# Mutating a minibinder against a Nocardia DUF6879 protein

The target was a DUF6879 domain-containing protein from Nocardia. Its site consisted of beta strands flanked by a helix and several loops.

Target sequence: MRAITGELAGEGIYAEYFRAAFSSAVHVEVQDNYGVPDEYEPLARWRDTGEIVETDGGRQWAALVAETTARGVTVARVRVVTVPHSEYTGWLLAASAPNAAAGEQIRWLPRHLADTPPADDYWLFDESTVAFNTVDGDGDTVGLAVTTDPAIAELCVAAWNRLWSKGIDHTTYLESEYATR

Starting binder, 74 residues: FEFIVGPEDTPPNMSERDRRILRSLRTREAVEAYLEAAASESEDDPEEEEIRQQIIALAKGVLQIHKRIIALLA

Structure prediction before any mutation:
Amino acid sequence: MRAITGELAGEGIYAEYFRAAFSSAVHVEVQDNYGVPDEYEPLARWRDTGEIVETDGGRQWAALVAETTARGVTVARVRVVTVPHSEYTGWLLAASAPNAAAGEQIRWLPRHLADTPPADDYWLFDESTVAFNTVDGDGDTVGLAVTTDPAIAELCVAAWNRLWSKGIDHTTYLESEYATR
Amino acid sequence: FEFIVGPEDTPPNMSERDRRILRSLRTREAVEAYLEAAASESEDDPEEEEIRQQIIALAKGVLQIHKRIIALLA
């Protein structure tokens, strides 16, 4: 595995994988909370006022997604979430419009409907390159682990397909009983 | 299992000692031995201690993922 320290496990490394992708870039997210320092103030603002704050990092990410989808590469994400939602999940639901507008396909899956979700978050590029987001016990990002091992990629493809097939499209999910609870 | 860290995958202010440590962590056994030894150590400089804690956390995270994957492939 290629290991990348948490300080460097940011948009620069993801941009290289996105630009190299020719078919797909898909993401499995399975945590209800993440320790991302750049998200602390936007989350607090939303908690206090309901305001959605755009950040430079969020704009850069949306631009990368738009660039990638413009090349005909599928960008998709499934989030496995606990219901009732954490505060963090509630904020993500409210803040997802820019990514969706950039062409990211977003689905949500209540954890009680997910059969044995993966224990780790990962990006999967072209069904062959897997980038695991490593976190500590508090959910704080500690690094990135990347592999092209065919056996690992096959497991990740299977898990992605299973979760995606059960996932609820973002627009539909927002109007569901899960999102209002 | 293989733990590979390239020159662009580390902070630019990382010491030569720490870069050498990371490059030596090639096997599961090497990583486990490092983590055991590192548990009883610390750096006096807070910035160096923060970098050391990042190395420890990365090694633990990669090892944890590797252990989970092996269990699924078994």
């Amino acid at each position: 595995m290629r290991a990348i320290t948490g300080e460097l496990a940011g948009e620069g490394i993801y941009a290289e994988y996105f630009r190299a992708a020719f078919s797909s870039a898909v993401h499995v997210e399975v945590q209800d909370n993440y320790g991302v320092p750049d998200e602390y103030e936007p989350l607090a603002r939303w908690r206090d006022t309901g305001e959605i704050v755009e950040t430079d990092g969020g704009r850069q990410w949306a631009a990368l997604v738009a660039e990638t989808t413009a090349r005909g590469v599928t960008v998709a994400r499934v989030r496995v979430v606990t219901v009732p939602h954490s505060e963090y999940t509630g904020w993500l639901l409210a803040a997802s419009a820019p990514n969706a507008a950039a062409g990211e396909q977003i689905r949500w899956l209540p954890r009680h409907l997910a059969d044995t979700p993966p224990a780790d978050d990962y990006w999967l590029f072209d069904e062959s390159t897997v980038a695991f987001n490593t976190v500590d016990g508090d959910g704080d990002t500690v690094g990135l682990a990347v592999t092209t091992d065919p056996a690992i990629a096959e497991l990740c493809v299977a898990a992605w397909n299973r979760l995606w097939s059960k996932g609820i499209d973002h627009t539909t999910y927002l109007e569901s009983e899960y999102a209002t609870r | 299992f293989e733990f590979i860290v390239g020159p662009e995958d580390t902070p630019p202010n990382m010491s030569e000692r720490d870069r050498r440590i990371l490059r030596s962590l090639r096997t599961r056994e090497a990583v486990e031995a490092y983590l055991e030894a590192a548990a009883s150590e610390s750096e006096d400089d807070p910035e160096e201690e923060e970098i050391r804690q990042q190395i420890i956390a990365l090694a633990k995270g990669v090892l944890q993922i590797h252990k989970r994957i092996i269990a699924l492939l078994a």

Structures and outcomes alike came from comparing computed models, with nothing measured. Below, target residues are marked as such, and all others belong to the binder. The parent sequence means the best design so far, initially the starting binder, which could not be placed reliably on the target.

## Trial 1: p.Asp9Gln, p.Pro11Met, p.Leu58Arg, p.Leu73Trp

Modeling suggested that these mutations left binding about unchanged, and they were dropped. In the binder's third helix, Arg58 lay against target Val142, and Trp73 against target Leu155 and Cys156. Loop residues Gln9 and Met11 found no lasting partner.

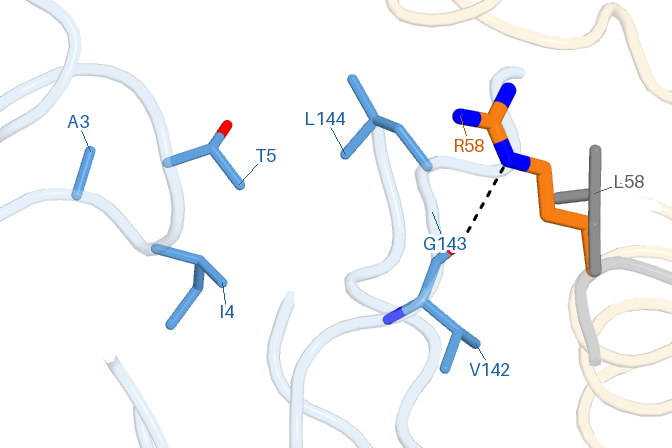
Close-up of p.Leu58Arg, with the old side chain gray, the new one orange, and target residues including Ile4 and Val142 blue. In every panel, a dashed line is a polar contact in that particular model; a bond that most other predictions lack is treated as absent in the text.

## Trial 2: p.Thr10Ile, p.Gly61Trp

The predicted effect of this pair was unfavorable. Both added hydrophobic bulk, one in a loop and one in the third helix, but neither variant nor parent docked convincingly, so contacts could not explain the loss.

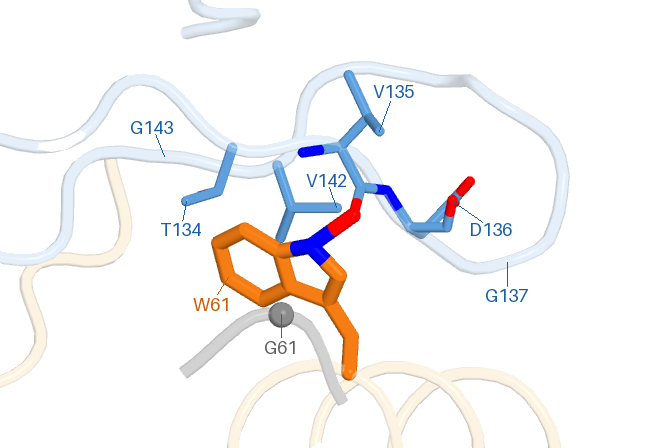
Mutation p.Gly61Trp with target Thr134, Val135 and Asp136.

## Trial 3: p.Glu2Asp, p.Arg68Gly

With these mutations, the binder was expected to grip about as tightly as the parent sequence. Shortening an acidic loop residue and removing a helical arginine left the placement uncertain, and neither change was kept.

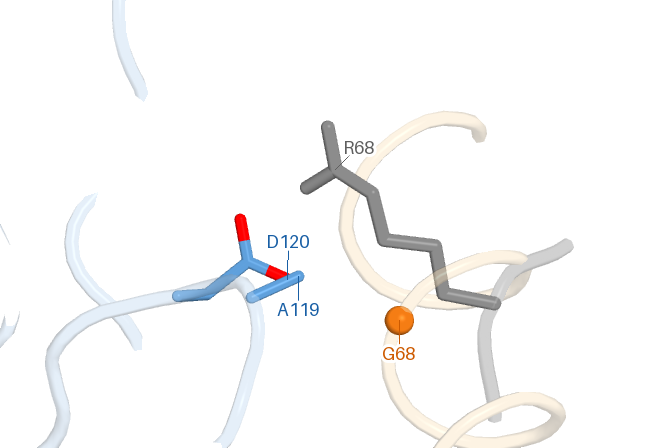
Mutation p.Arg68Gly with target Ala119 and Asp120.

## Trial 4: p.Met14Leu, p.His66Ile

The modeled complex suggested that this pair greatly tightened binding, and the variant became the parent sequence. Neither Leu14, in a loop, nor Ile66, in the third helix, touched the target consistently. They may have helped by stabilizing the binder's own fold, although their separate contributions were unknown.

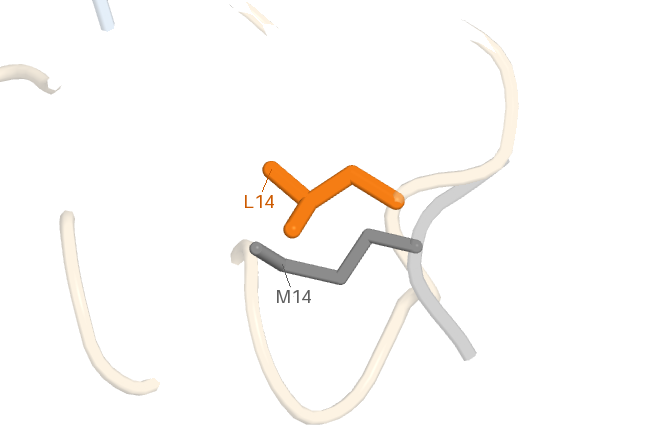
Mutation p.Met14Leu, with no target residue near enough to draw.

## Trial 5: p.Pro7Leu, p.Thr10Glu, p.Gln54Arg, p.Ile69Leu

The computed effect was favorable, and all four mutations joined the parent sequence. Glu10 reached target Thr5, whereas threonine had lacked a steady partner. Leu69 kept isoleucine's hydrophobic contacts with target Phe132 and Ile152, position 54 stayed off the interface, and Glu8 lost target Ile4.

Leu7, like proline, only grazed the target. Replacing proline restored a backbone NH and may have suited the binder's strand, but no single mutation could be credited.

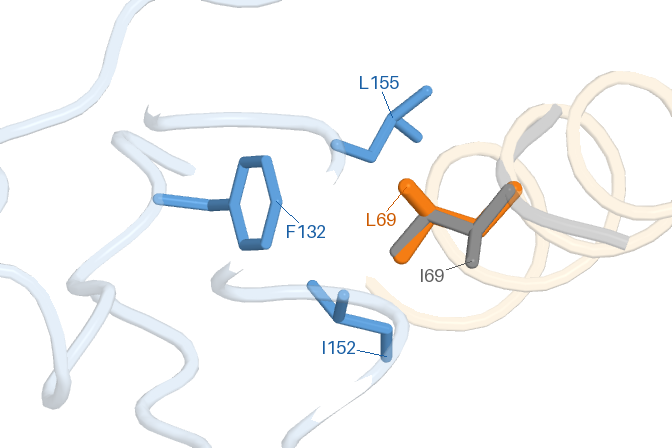
Mutation p.Ile69Leu with target Phe132, Ile152 and Leu155.

## Trial 6: p.Ile4Ala, p.Leu58Val

Once both side chains were shortened, the predicted grip was about the same, so the parent sequence stayed. Ala4 retained the backbone hydrogen bond to target Val146, which needed no particular side chain. Val58 covered target Thr134, Val142 and Gly143 as leucine had. Elsewhere, Ala57 gained target Val142 while Val5 lost target Ala145.

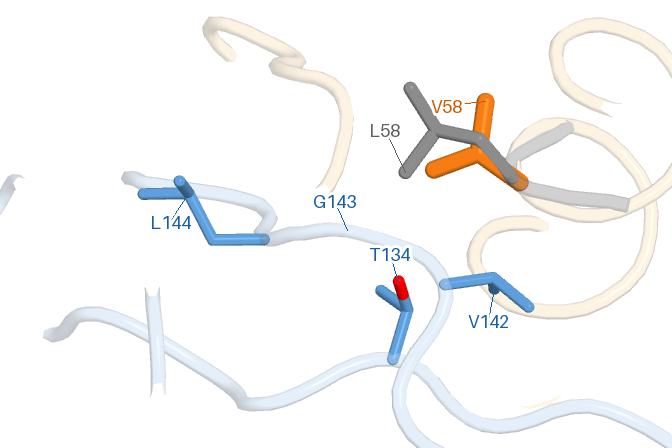
Mutation p.Leu58Val with target Thr134, Val142 and Gly143.

## Trial 7: p.Phe1Arg, p.Ile4Val, p.Leu58Ser, p.Leu72Met

The model indicated much looser binding for this set. Small, polar Ser58 only brushed the patch that leucine had covered, a plausible cause given that valine had been tolerated. Arg1 retained phenylalanine's partners and added a salt bridge to target Asp149, without rescuing the variant. Val4 kept its backbone bond, and Met72 still met target Leu155.

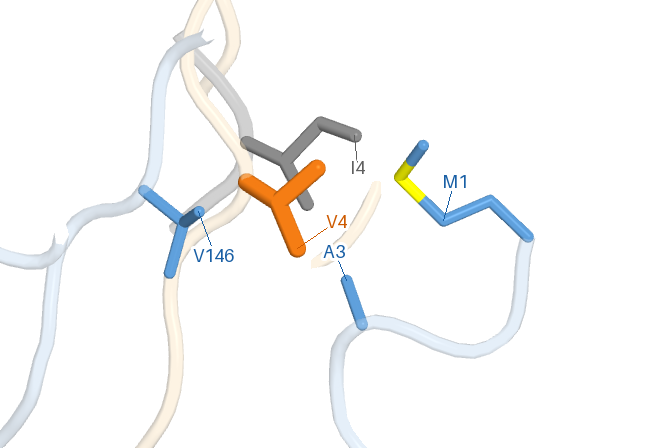
Mutation p.Ile4Val with target Met1, Ala3 and Val146.

## Trial 8: p.Glu2Ser, p.Val5Trp, p.Val62His, p.Arg68Lys

The predicted effect was strongly unfavorable, and the binder no longer docked reliably. In the parent sequence, Val5 rested on target Ala145 and Val62 skimmed it, so larger rings may have crowded that spot. Glu2's backbone hydrogen bond to target Thr147 and Arg68's salt bridge to target Asp120 were also at stake.

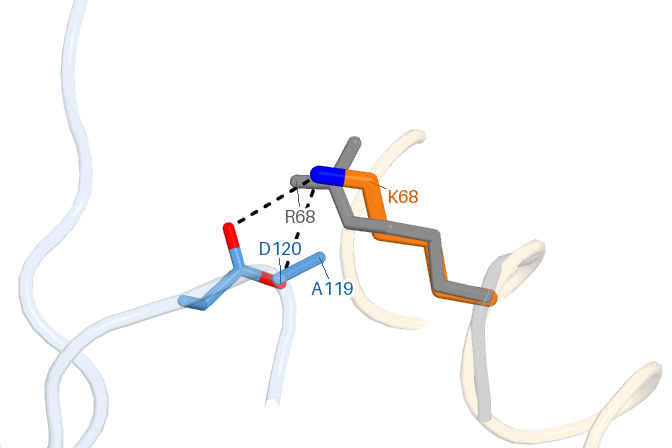
Mutation p.Arg68Lys with target Ala119 and Asp120.

## Trial 9: p.Ala57Thr, p.Leu73Glu

With this pair, the binder was expected to grip more loosely. Thr57 pressed against target Asp136 and Val142, which alanine had hardly reached. However, position 73 moved from target Ala151 to target Leu155, while Phe1, Leu58 and Leu72 lost packing contacts. A charge beside that hydrophobic target helix may have unsettled the fit.

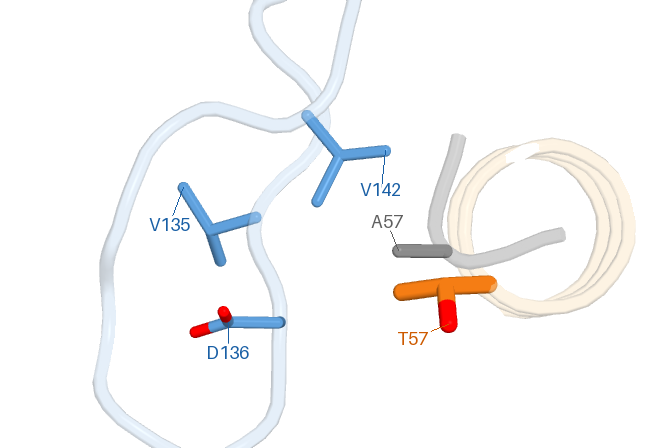
Mutation p.Ala57Thr with target Val135, Asp136 and Val142.

## Trial 10: p.Glu8Thr, p.Leu58Trp, p.Ile65Met, p.Leu73Tyr

Modeling suggested that these mutations loosened binding sharply, leaving no dependable placement. All four original residues had touched the target, including Ile65 against target Phe132 and Thr134. Reshaping three helix contacts at once, two with large aromatics, may have spoiled the fit.

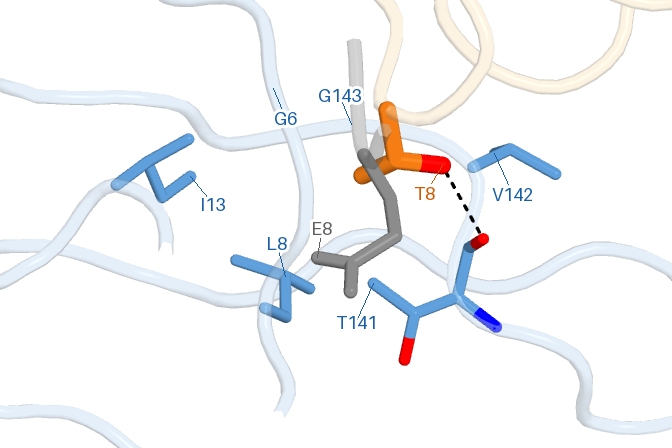
Mutation p.Glu8Thr with target Thr141, Val142 and Gly143.

## Trial 11: p.Gly6Phe, p.Glu8Ser, p.Gly61Tyr, p.Ile65Tyr

The computed effect was highly unfavorable, despite added contacts. Phe6 gained packing against target Ile13, Leu144 and Val146, Ser8 preserved glutamate's contacts, and Tyr61 hydrogen-bonded to target Asp120. Tyr65 exchanged target Thr134 for target Asp120. Two tyrosines a helical turn apart may have been too bulky for this face.

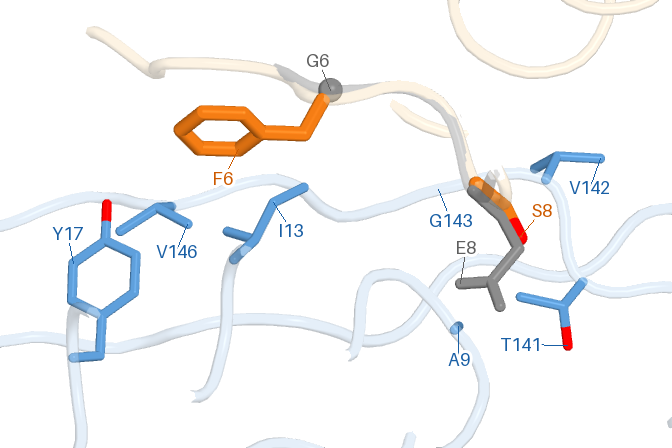
Mutations p.Glu8Ser and p.Gly6Phe with target Ile13, Thr141, Val142 and Val146.

## Trial 12: p.Glu8Ser, p.Leu73Asp

Once these were made, the predicted grip was weaker. Ser8 hydrogen-bonded to target Val142 but lost glutamate's packing. Asp73 shifted to target Leu155, and Phe1, Leu58 and Leu72 lost the same contacts as in trial 9. That repetition cast suspicion on an acid at position 73, although neither trial isolated it.

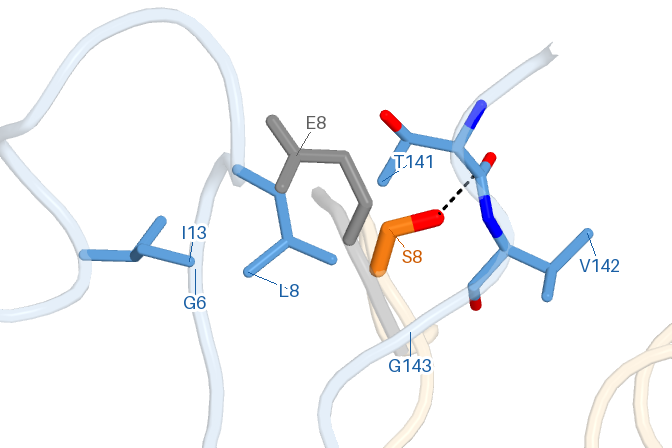
Mutation p.Glu8Ser with target Thr141, Val142 and Gly143.

## Trial 13: p.Gly6Ile, p.Glu8Phe, p.Glu10Pro, p.Ile65Leu

The modeled complex suggested essentially unchanged binding, and the set was dropped. Ile6 added packing against target Ile13 and Leu144, and Phe8 spread onto target Ile4, Gly143 and Leu144, both keeping their backbone bonds. Those gains may have been offset as Pro10 lost target Thr5, Val5 lost target Ala145, and Leu65 traded target Thr134 for target Asp120.

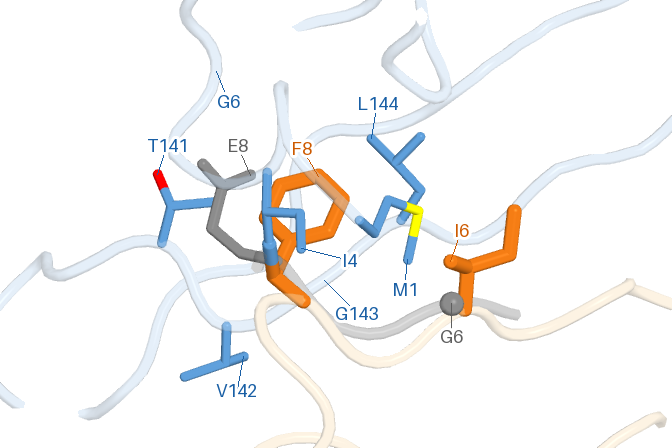
Mutations p.Glu8Phe and p.Gly6Ile with target Ile4, Val142 and Leu144.

## Trial 14: p.Glu8Leu, p.Glu10Gln

The predicted effect was neutral, leaving the parent sequence in place. Binder Leu8 kept glutamate's contacts with target Thr141 and Val142 and added target Leu8. Gln10 left target Thr5 and only skimmed target Ala9 and Gly10. Neither negative charge appeared essential.

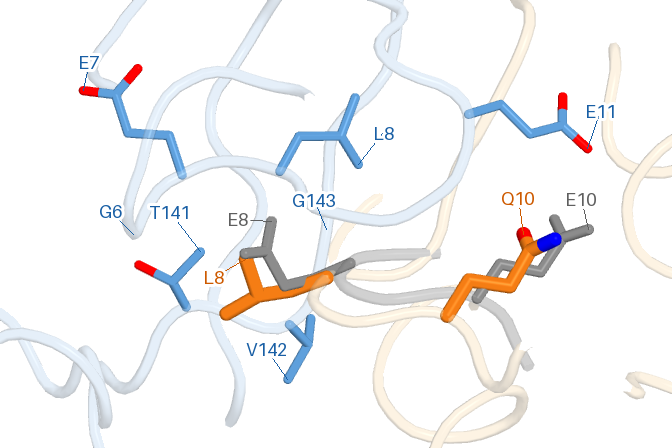
Mutations p.Glu8Leu and p.Glu10Gln with target Leu8, Thr141 and Val142.

## Trial 15: p.Ile65Phe, p.Arg68Lys

With both in place, the binder was expected to grip far more loosely. Lys68 preserved the salt bridge to target Asp120. Phe65 kept target Phe132 but traded target Thr134 for target Asp120, while Phe3 lost target Phe132 and Ala145, and Leu58 lost target Val142.

Leu65 had made the same trade without an overall penalty, so the ring may have hurt by displacing its neighbors. Lysine was not cleared, having also appeared in trial 8.

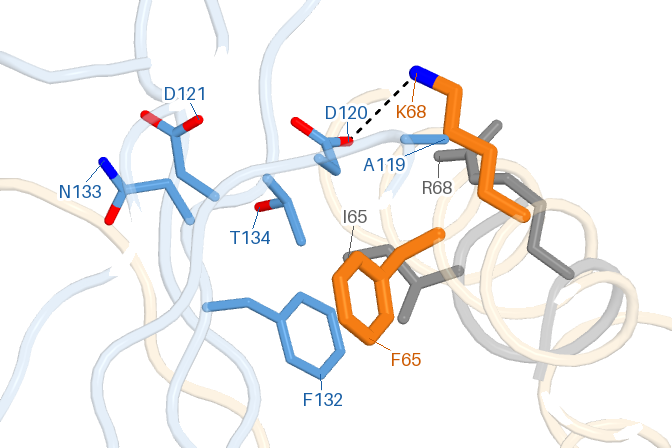
Mutations p.Ile65Phe and p.Arg68Lys with target Asp120, Phe132 and Thr134.

## Trial 16: p.Phe3Trp, p.Ile4Arg

Modeling suggested little change in binding, and the pair was not kept. Trp3 retained phenylalanine's partners and added target Val146 and Ile152. Arg4 kept its backbone bond, gaining a salt bridge to target Glu16 and a hydrogen bond to target Tyr17. Perhaps balancing this, Phe1 lost target Ile152 and Glu2 lost its bond to target Thr147.

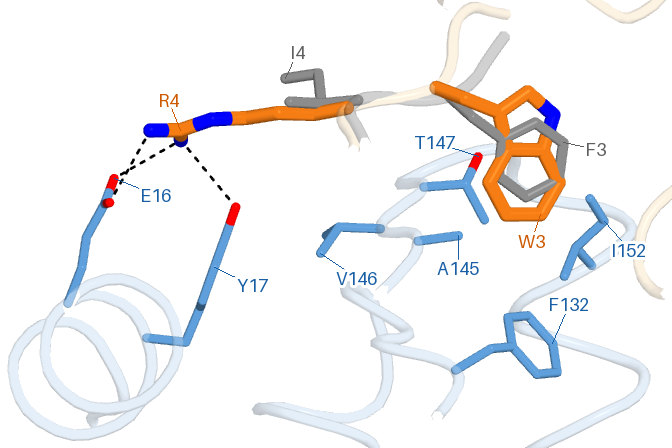
Mutations p.Phe3Trp and p.Ile4Arg with target Glu16, Tyr17, Phe132 and Ile152.

## Trial 17: p.Phe1Leu, p.Phe3Tyr, p.Asp9Asn, p.Leu73Arg

The computed effect was strongly unfavorable. Leu1 lost target Ile152, and Tyr3 lost target Phe132 and Ala145, possibly because its hydroxyl suited that nonpolar surface poorly. Arg73 moved to target Leu155, while Asn9 just reached target Ala9. Reduced hydrophobic packing was a likely contributor.

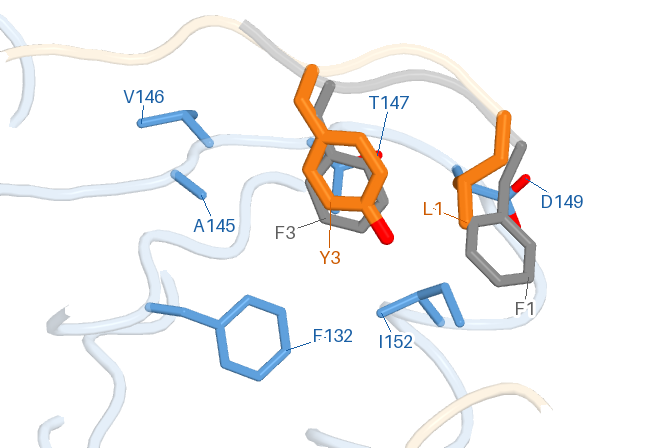
Mutations p.Phe3Tyr and p.Phe1Leu with target Phe132, Ala145 and Ile152.

## Trial 18: p.Glu2Leu, p.Phe3Asp

After these mutations, the predicted grip was looser and the binder shifted. Leu2 met target Ala145 but gave up the bond to target Thr147. Asp3 hydrogen-bonded to target Val146 and Thr148 while losing target Phe132 and Ala145. The new polar bonds apparently could not replace aromatic packing.

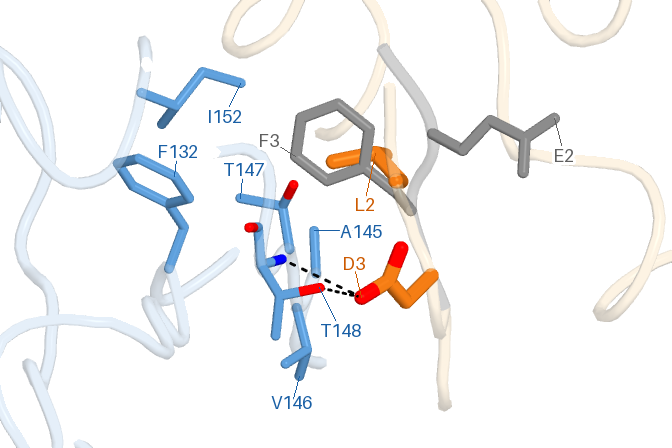
Mutations p.Phe3Asp and p.Glu2Leu with target Phe132, Ala145, Thr147 and Thr148.

## The final design and what this target wanted

The best design came from trial 5 and carried p.Pro7Leu, p.Thr10Glu, p.Met14Leu, p.Gln54Arg, p.His66Ile and p.Ile69Leu. It was predicted to bind far better than the start, with a confidently modeled interface.

Final sequence: FEFIVGLEDEPPNLSERDRRILRSLRTREAVEAYLEAAASESEDDPEEEEIRQRIIALAKGVLQIIKRLIALLA

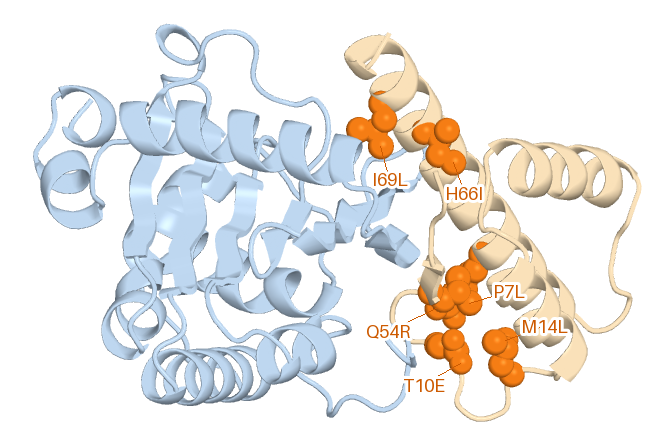
The final complex, with the target pale blue, the binder pale orange, and side chains differing from the start as orange spheres.

The predictions favored a binder that paired its backbone at positions 4, 6 and 8 with target Val146, Leu144 and Val142. Side chains there could vary, and extra contacts brought no net gain. Phe1, Phe3 and Val5 supplied neighboring hydrophobic packing, with phenylalanine or tryptophan fitting at position 3.

Along the third helix, the models favored aliphatic residues: leucine or valine at 58, isoleucine or leucine at 65, and leucines at 69, 72 and 73, alongside Arg68 paired with target Asp120. The Leu14 and Ile66 pair mattered greatly despite lacking steady target contacts.

Since mutations always came in groups, the cautions remained inferences. The predictions disfavored variants with tyrosine or aspartate at 3, serine at 58, a charge at 73, or bulky rings at 5, 58, 61, 62 or 65.